User: The target is the Tol-pal system-associated acyl-CoA thioesterase from Pseudomonadota: MTEPEPPPEAVPSFRWPVRVYYEDTDAGGIVYYANYLRFFERARTEWLRACGLDQRRLAAETGAMFVVRDTAVDYRAPARLDDPLTIVSRIERFGRASLIFVQEAWLGDLLLVSGRTGIGWVDRETLRPTGIPPSVRDALERGPVPSVSTAEP

The starting design is a 93-residue minibinder: GYSFEELLAVVAFDKDGKPKKLSREEVEKYFPESQREFILERADEIAFGGPLRIKMPDGIELVIYAFESKEEAEREAEEKFEEAVELYRLFRQ

Here is the predicted structure of the unmutated complex.
């Protein structure tokens, strides 16, 4: 017996592959630390896309958009040209007008970088916080739609 | 504090959390010329919600603020460094 108890519904997470290219590295041949901000941003964008969210359409329809409020990053070990990284993202907190992403860059089973990013949902003209639409929150909680697994159907 | 490329102010902390000024060698290490345009292009993201905080593998922490002018960045770099020094003294005595 002793099959482990099924986990409580897993906290949604998203994995995004990133191959390190020359443009990502410095003269010393390692990924320049600020480029991880790009990797994390791409992963967040791809997660939204995988959830069926079109940011341009949302901005047009709601007059509001996501903006980065703050970011803290802990660089533990370097990555180098041609390393196959996996960016693992999860949403730690849903607020009324904000989100907190926790993101990690992995090389195999080695954690290279971890980050925590506060994201606000703001009115495009005033830049004041406004409530995240329920449809957006629901899509993120539901997770990626099957379109990213086209071979399955 | 330290400012570079006229728009950024940087406050650095050593591995023990003590504010420090970056040496010329450290500035070249953390802000090589080849990457400075990249950081400046993202200045809006850095400035909008608050500073960018980066902890390096050697334990150094960089806190980077973006401003709209060189004069503001230079002034703020010194002010923020002095504030960091005062806070360190208050919590490390």
């Amino acid at each position: 017996m002793t099959e482990p108890e099924p986990p409580p519904e897993a906290v949604p997470s998203f994995r995004w592959p990133v191959r390190v290219y020359y443009e990502d590295t410095d003269a010393g041949g390692i990924v320049y630390y600020a480029n991880y901000l790009r990797f994390f941003e791409r992963a967040r964008t791809e997660w939204l896309r995988a959830c069926g969210l079109d940011q341009r359409r949302l901005a047009a329809e709601t007059g509001a958009m996501f903006v980065v409020r703050d970011t803290a990053v802990d660089y533990r070990a370097p990555a180098r040209l041609d390393d196959p990284l996996t960016i693992v993202s999860r949403i730690e907190r849903f607020g009324r007008a904000s989100l907190i992403f926790v993101q990690e860059a992995w090389l195999g089973d080695l954690l290279l970088v971890s980050g925590r990013t506060g994201i606000g949902w703001v009115d495009r003209e005033t830049l004041r916080p406004t409530g995240i639409p329920p449809s957006v929150r629901d899509a993120l909680e539901r997770g990626p739609v099957p379109s990213v697994s086209t071979a399955e159907p | 504090g330290y400012s570079f490329e006229e728009l950024l102010a940087v406050v650095a902390f050593d591995k023990d959390g003590k504010p420090k000024k970056l040496s010329r060698e450290e500035v070249e290490k953390y802000f090589p010329e080849s990457q400075r345009e990249f950081i400046l292009e993202r200045a809006d993201e850095i400035a909008f919600g608050g500073p960018l905080r980066i902890k390096m593998p050697d334990g150094i922490e960089l806190v980077i603020y973006a401003f709209e002018s060189k004069e503001e960045a230079e002034r703020e770099a010194e002010e923020k460094f002095e504030e960091a020094v005062e806070l360190y003294r208050l919590f490390r005595q």

Where does it sit?

Expert: Its second strand pairs with a target strand at Thr71, Val73 and Tyr75, while its first two helices meet a patch around target Tyr32, Tyr33, Ala34 and Arg38. All structures and binding effects here are computed predictions, not laboratory measurements. Each trial edits the parent, meaning the best design so far.

User: What does p.Gln35Phe do?

Expert: Gln35, in the binder's second helix, rests against target Tyr32. The edit is predicted to weaken binding, so the parent stays. No reliable pose emerges, but a rigid ring may fit poorly where a flexible amide sits.

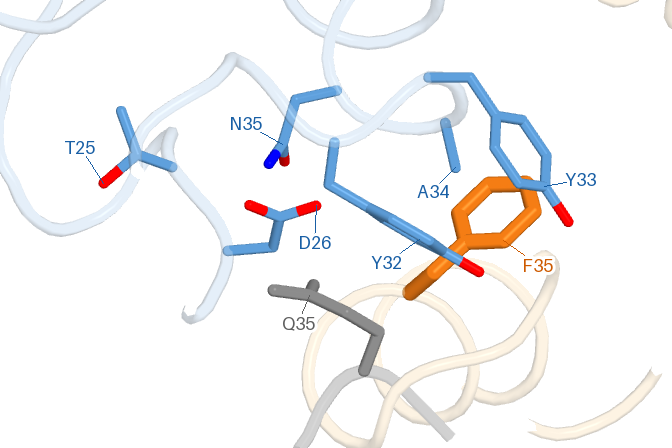
Binder p.Gln35Phe overlaid on the parent's pose, old side chain gray and new orange, with target residues including Tyr32, Tyr33 and Ala34 in blue. Throughout, dashed lines are the polar contacts of just the one model drawn; only those that persist from model to model count as bonds in the text.

User: And p.Arg53Met?

Expert: Arg53, on the binder's pairing strand, makes backbone hydrogen bonds with target Thr71 and Val73 and touches Ala72. The modelled interaction gets much weaker, and the edit is dropped. The variant cannot be placed confidently. Methionine could make the same backbone bonds, so the side chain apparently matters too.

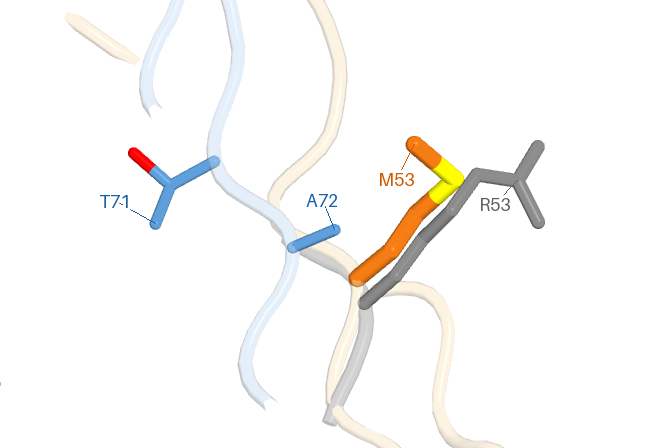
Binder p.Arg53Met beside target Thr71 and Ala72.

User: What about p.Phe48Val?

Expert: Binder Phe48, late in the second helix, lies against target Val67 and Leu127. The edit is predicted to be neutral and is not kept. Valine only grazes Leu127, suggesting that the ring's extra packing contributes little.

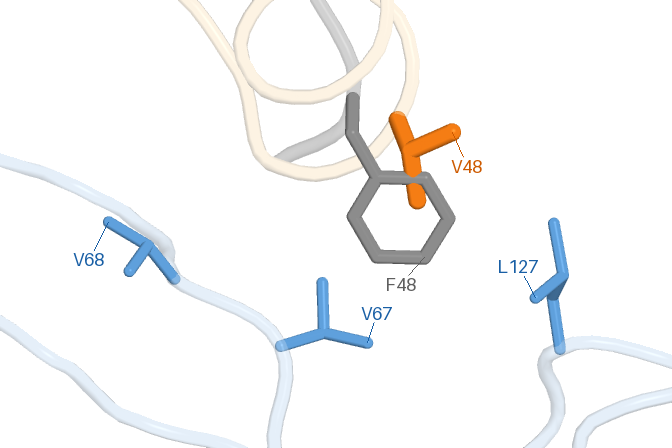
Binder p.Phe48Val near target Val67, Val68 and Leu127.

User: How does p.Tyr30Leu fare?

Expert: Tyr30, in the binder's first helix, hydrogen-bonds through its backbone to target Tyr32 and Tyr33. Leucine is predicted to destabilize the complex greatly, so tyrosine stays. The new pose is uncertain; perhaps the tyrosine side chain holds that backbone in position.

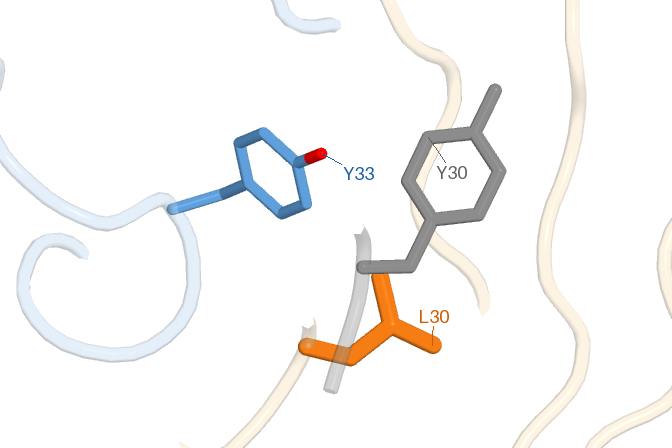
Binder p.Tyr30Leu next to target Tyr33.

User: And p.Tyr30Gln?

Expert: This puts a polar amide at the same binder position, by target Tyr32 and Tyr33. It is predicted to be strongly deleterious and is discarded. Again there is no dependable pose. Since neither a hydrophobic nor a polar replacement serves, the aromatic ring's size and shape may be what counts.

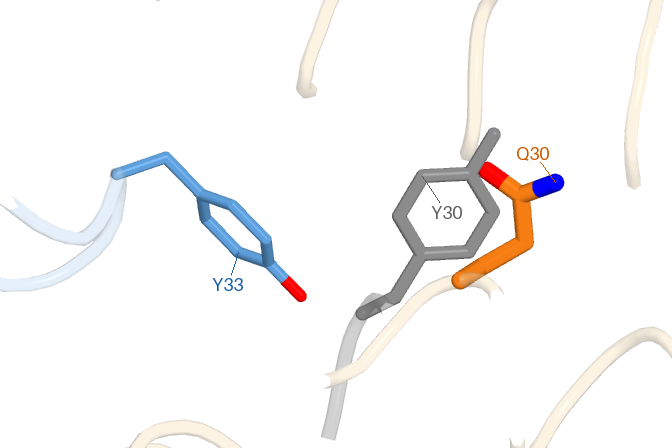
Binder p.Tyr30Gln next to target Tyr33.

User: What happens with p.Gly50Glu?

Expert: Gly50, in the binder loop before the pairing strand, shares a backbone hydrogen bond with target Arg69. The modelled interaction gets weaker, so glycine remains. The variant's placement is unclear. Glycine allows backbone angles that other residues resist, which this turn may need.

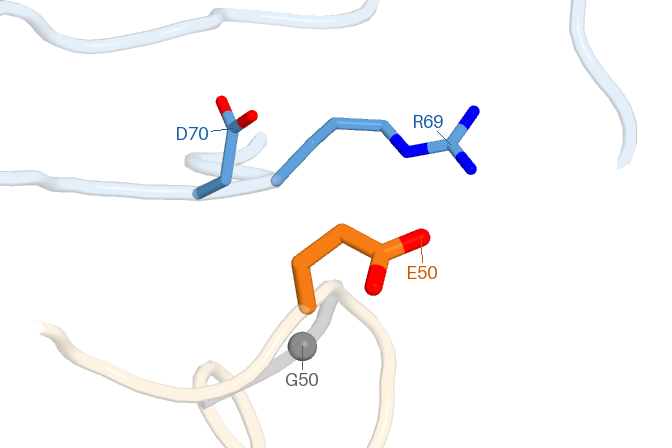
Binder p.Gly50Glu near target Arg69 and Asp70.

User: What about p.Arg53Glu?

Expert: This reverses the charge of the binder residue lying along target Thr71, Ala72 and Val73. It is predicted to weaken binding and is set aside. No trustworthy pose results. Uncharged methionine fares worse than glutamate, so charge alone seems insufficient, and the contacts leave the preference for arginine unexplained.

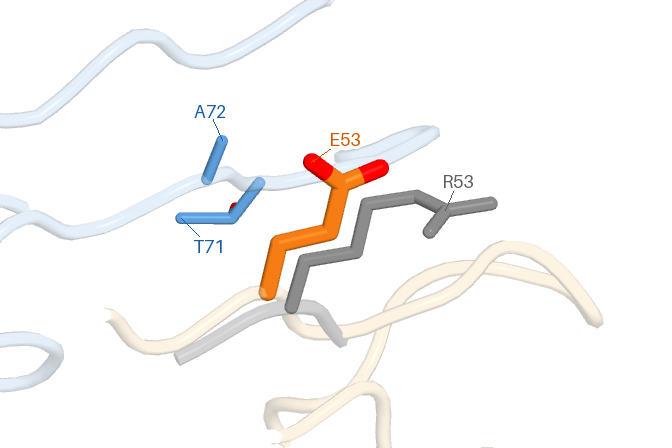
Binder p.Arg53Glu beside target Thr71 and Ala72.

User: And p.Ile54Val?

Expert: Binder Ile54 reaches from the pairing strand to target Tyr33 and Tyr75. Predicted binding is essentially unchanged, and the parent stands. Valine keeps the Tyr33 contact but loses Tyr75. Both residues are beta-branched and suit strands, which probably makes the trim tolerable.

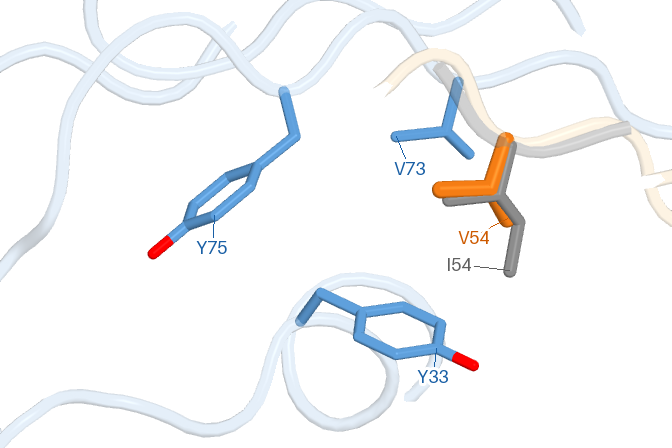
Binder p.Ile54Val among target Tyr33, Val73 and Tyr75.

User: What does p.Leu62Tyr do?

Expert: Leu62, on the binder's third strand, only brushes target Tyr33. The edit is predicted to destabilize the complex severely and is not adopted. With no credible pose, the cause is open, though a larger ring might disturb the binder's own packing.

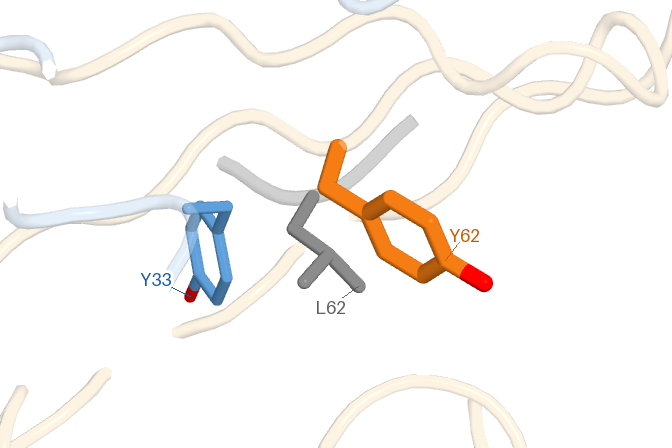
Binder p.Leu62Tyr near target Tyr33.

User: How about p.Phe38Ile?

Expert: Phe38, in the binder's second helix, contacts target Ala34 and Arg38. The edit is predicted to strengthen binding greatly, and this variant becomes the parent. Isoleucine keeps both contacts and adds target Tyr32 and Asn35, while binder Arg42 gains a hydrogen bond to the backbone of target Leu37. The more compact side chain probably lets the helix settle closer.

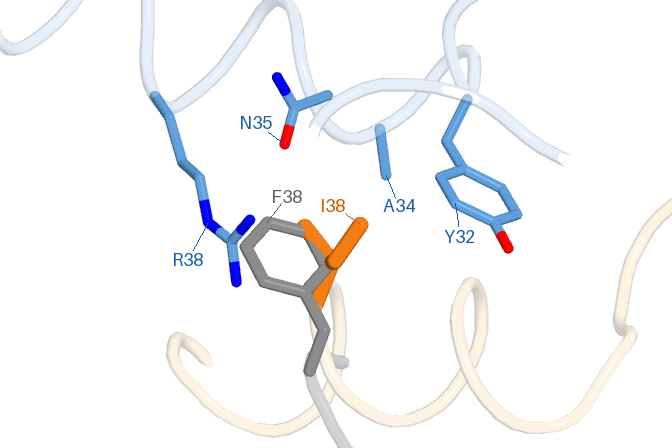
Binder p.Phe38Ile with target Tyr32, Ala34, Asn35 and Arg38.

User: What does p.Gln35Asp do?

Expert: In this parent, binder Gln35 touches target Tyr32 and Tyr33 and hydrogen-bonds to the backbone of Ala34. Aspartate is predicted to be highly deleterious, so glutamine stays. The variant has no well-defined pose. A shorter side chain may miss that bond, and burying a charge is likely costly.

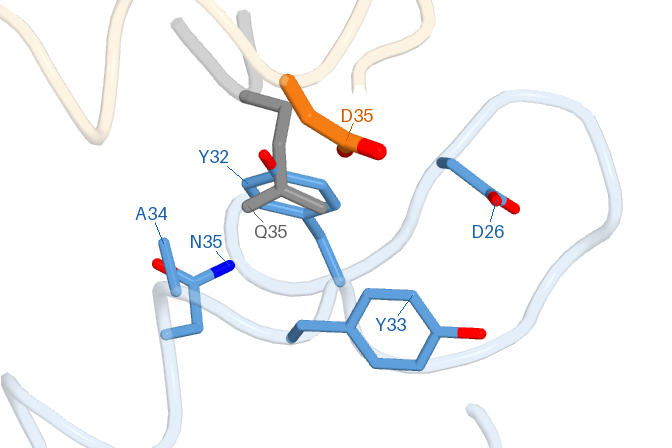
Binder p.Gln35Asp near target Asp26, Tyr32, Tyr33 and Ala34.

User: And p.Gln35Leu?

Expert: This swaps the same binder amide, set against target Tyr32, Tyr33 and Ala34, for a hydrocarbon. The modelled interaction gets far weaker, and the edit is rejected. Leucine touches target Tyr33 and Ala34 but loses Tyr32 and the hydrogen bond. Binder Ile38 also parts from target Tyr32, and binder Ile39 from target Ala34. Glutamine's reach and hydrogen bonding together seem to seat the helix, a combination that phenylalanine and aspartate also lack.

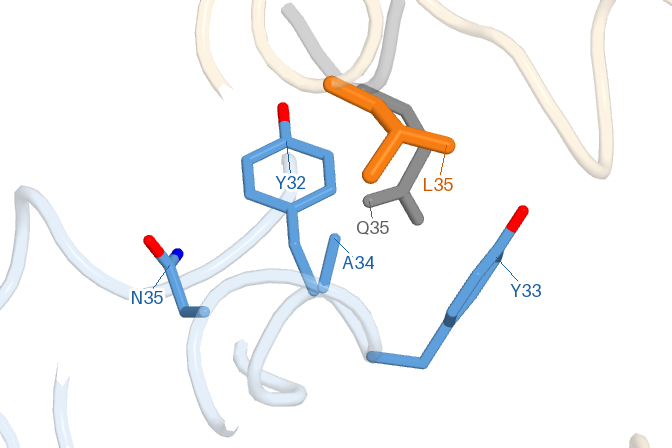
Binder p.Gln35Leu with target Tyr32, Tyr33, Ala34 and Asn35.

User: What about p.Ile38His?

Expert: Binder Ile38 nestles among target Tyr32, Ala34, Asn35 and Arg38. Histidine is predicted to weaken binding sharply, so isoleucine is retained. The ring touches target Tyr32 and Asn35 and hydrogen-bonds to Asn35 and Arg38, but loses Ala34. Taken with phenylalanine, this suggests that a compact hydrophobic fit matters more here than added hydrogen bonds.

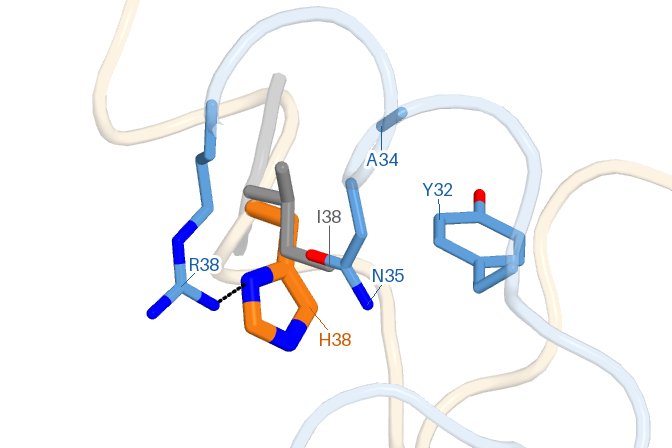
Binder p.Ile38His with target Tyr32, Ala34, Asn35 and Arg38.

User: How does p.Ile54Tyr fare?

Expert: Binder Ile54 now contacts target Tyr33, Val73 and Tyr75. The edit is predicted to destabilize the complex greatly and is dropped. No convincing pose is found. Given that valine is tolerated, tyrosine is probably too bulky for this space.

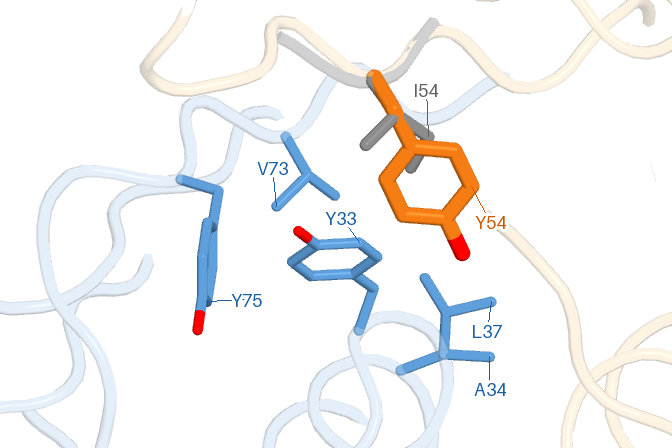
Binder p.Ile54Tyr among target Tyr33, Leu37, Val73 and Tyr75.

User: And p.Ser34Lys?

Expert: Ser34, early in the binder's second helix, leans on target Tyr32. The edit is predicted to be beneficial and joins the parent. Lysine still touches Tyr32, while binder Ile39 loses its contact with target Ala34 and binder Gly50 its backbone bond with target Arg69. The longer side chain may cover the ring better, but the contacts do not explain the gain.

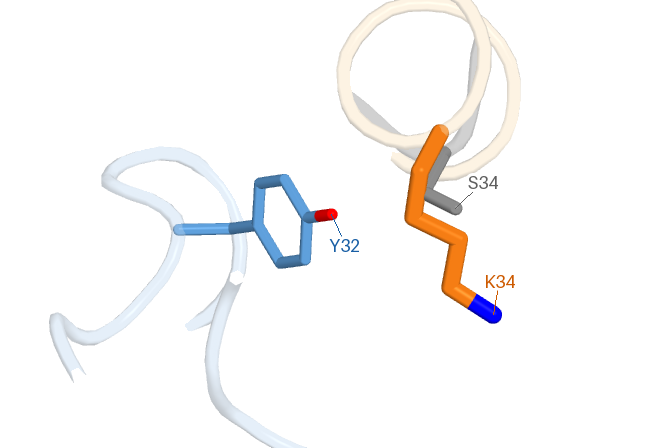
Binder p.Ser34Lys beside target Tyr32.

User: What does p.Phe91Ala do?

Expert: Phe91, in the binder's third helix, has no consistent contact with the target. The edit is predicted to be neutral, leaving the parent unchanged. Alanine makes no lasting contact either, so the position probably lies outside the interface.

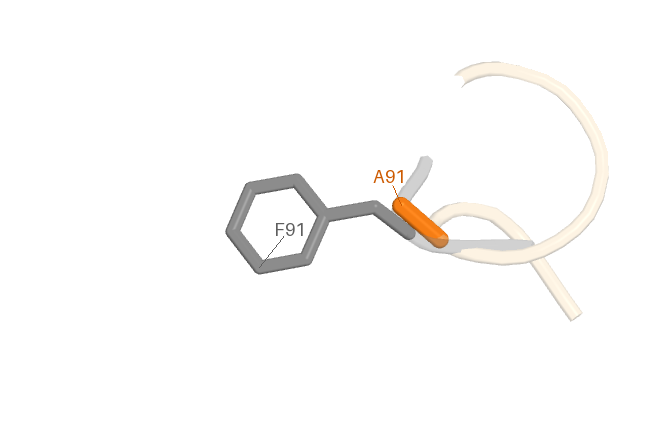
Binder p.Phe91Ala, with no target residue close enough to draw.

User: Which design comes out best, and what does this target want?

Expert: The best carries p.Ser34Lys + p.Phe38Ile, has a confidently modelled interface and is predicted to bind far more strongly than the start: GYSFEELLAVVAFDKDGKPKKLSREEVEKYFPEKQREIILERADEIAFGGPLRIKMPDGIELVIYAFESKEEAEREAEEKFEEAVELYRLFRQ

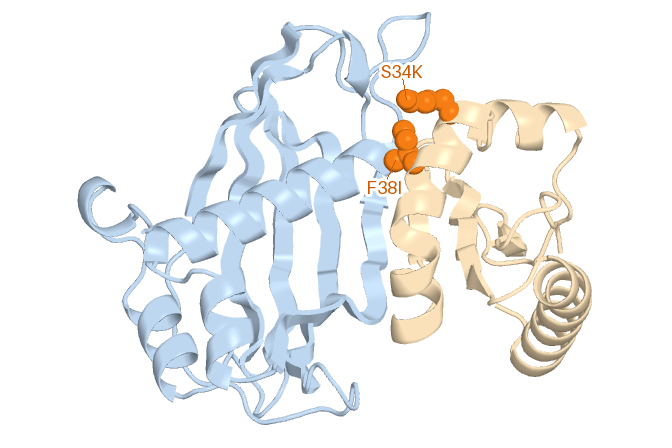
The whole final complex, target pale blue and binder pale orange, with the side chains of binder Lys34 and Ile38 as orange spheres.

The predictions favor a paired strand and a closely seated helix. On the strand, binder Arg53 and Lys55 make backbone bonds to target Thr71, Val73 and Tyr75, with arginine preferred at 53. Binder position 54 suits a modest, branched hydrophobic residue facing target Tyr33.

Against target Tyr32 through Arg38, they favor a binder with lysine at 34, hydrogen-bonding glutamine at 35 and compact isoleucine at 38, supported by tyrosine at 30. Salt bridges join binder Glu41 to target Arg38 and binder Arg42 to target Glu41, though no trial tests them.

They disfavor rings at binder positions 35, 38, 54 and 62, aspartate or leucine at 35, and the tested replacements of Tyr30, Gly50 and Arg53. Binder positions 48 and 91 accept smaller side chains with little predicted effect.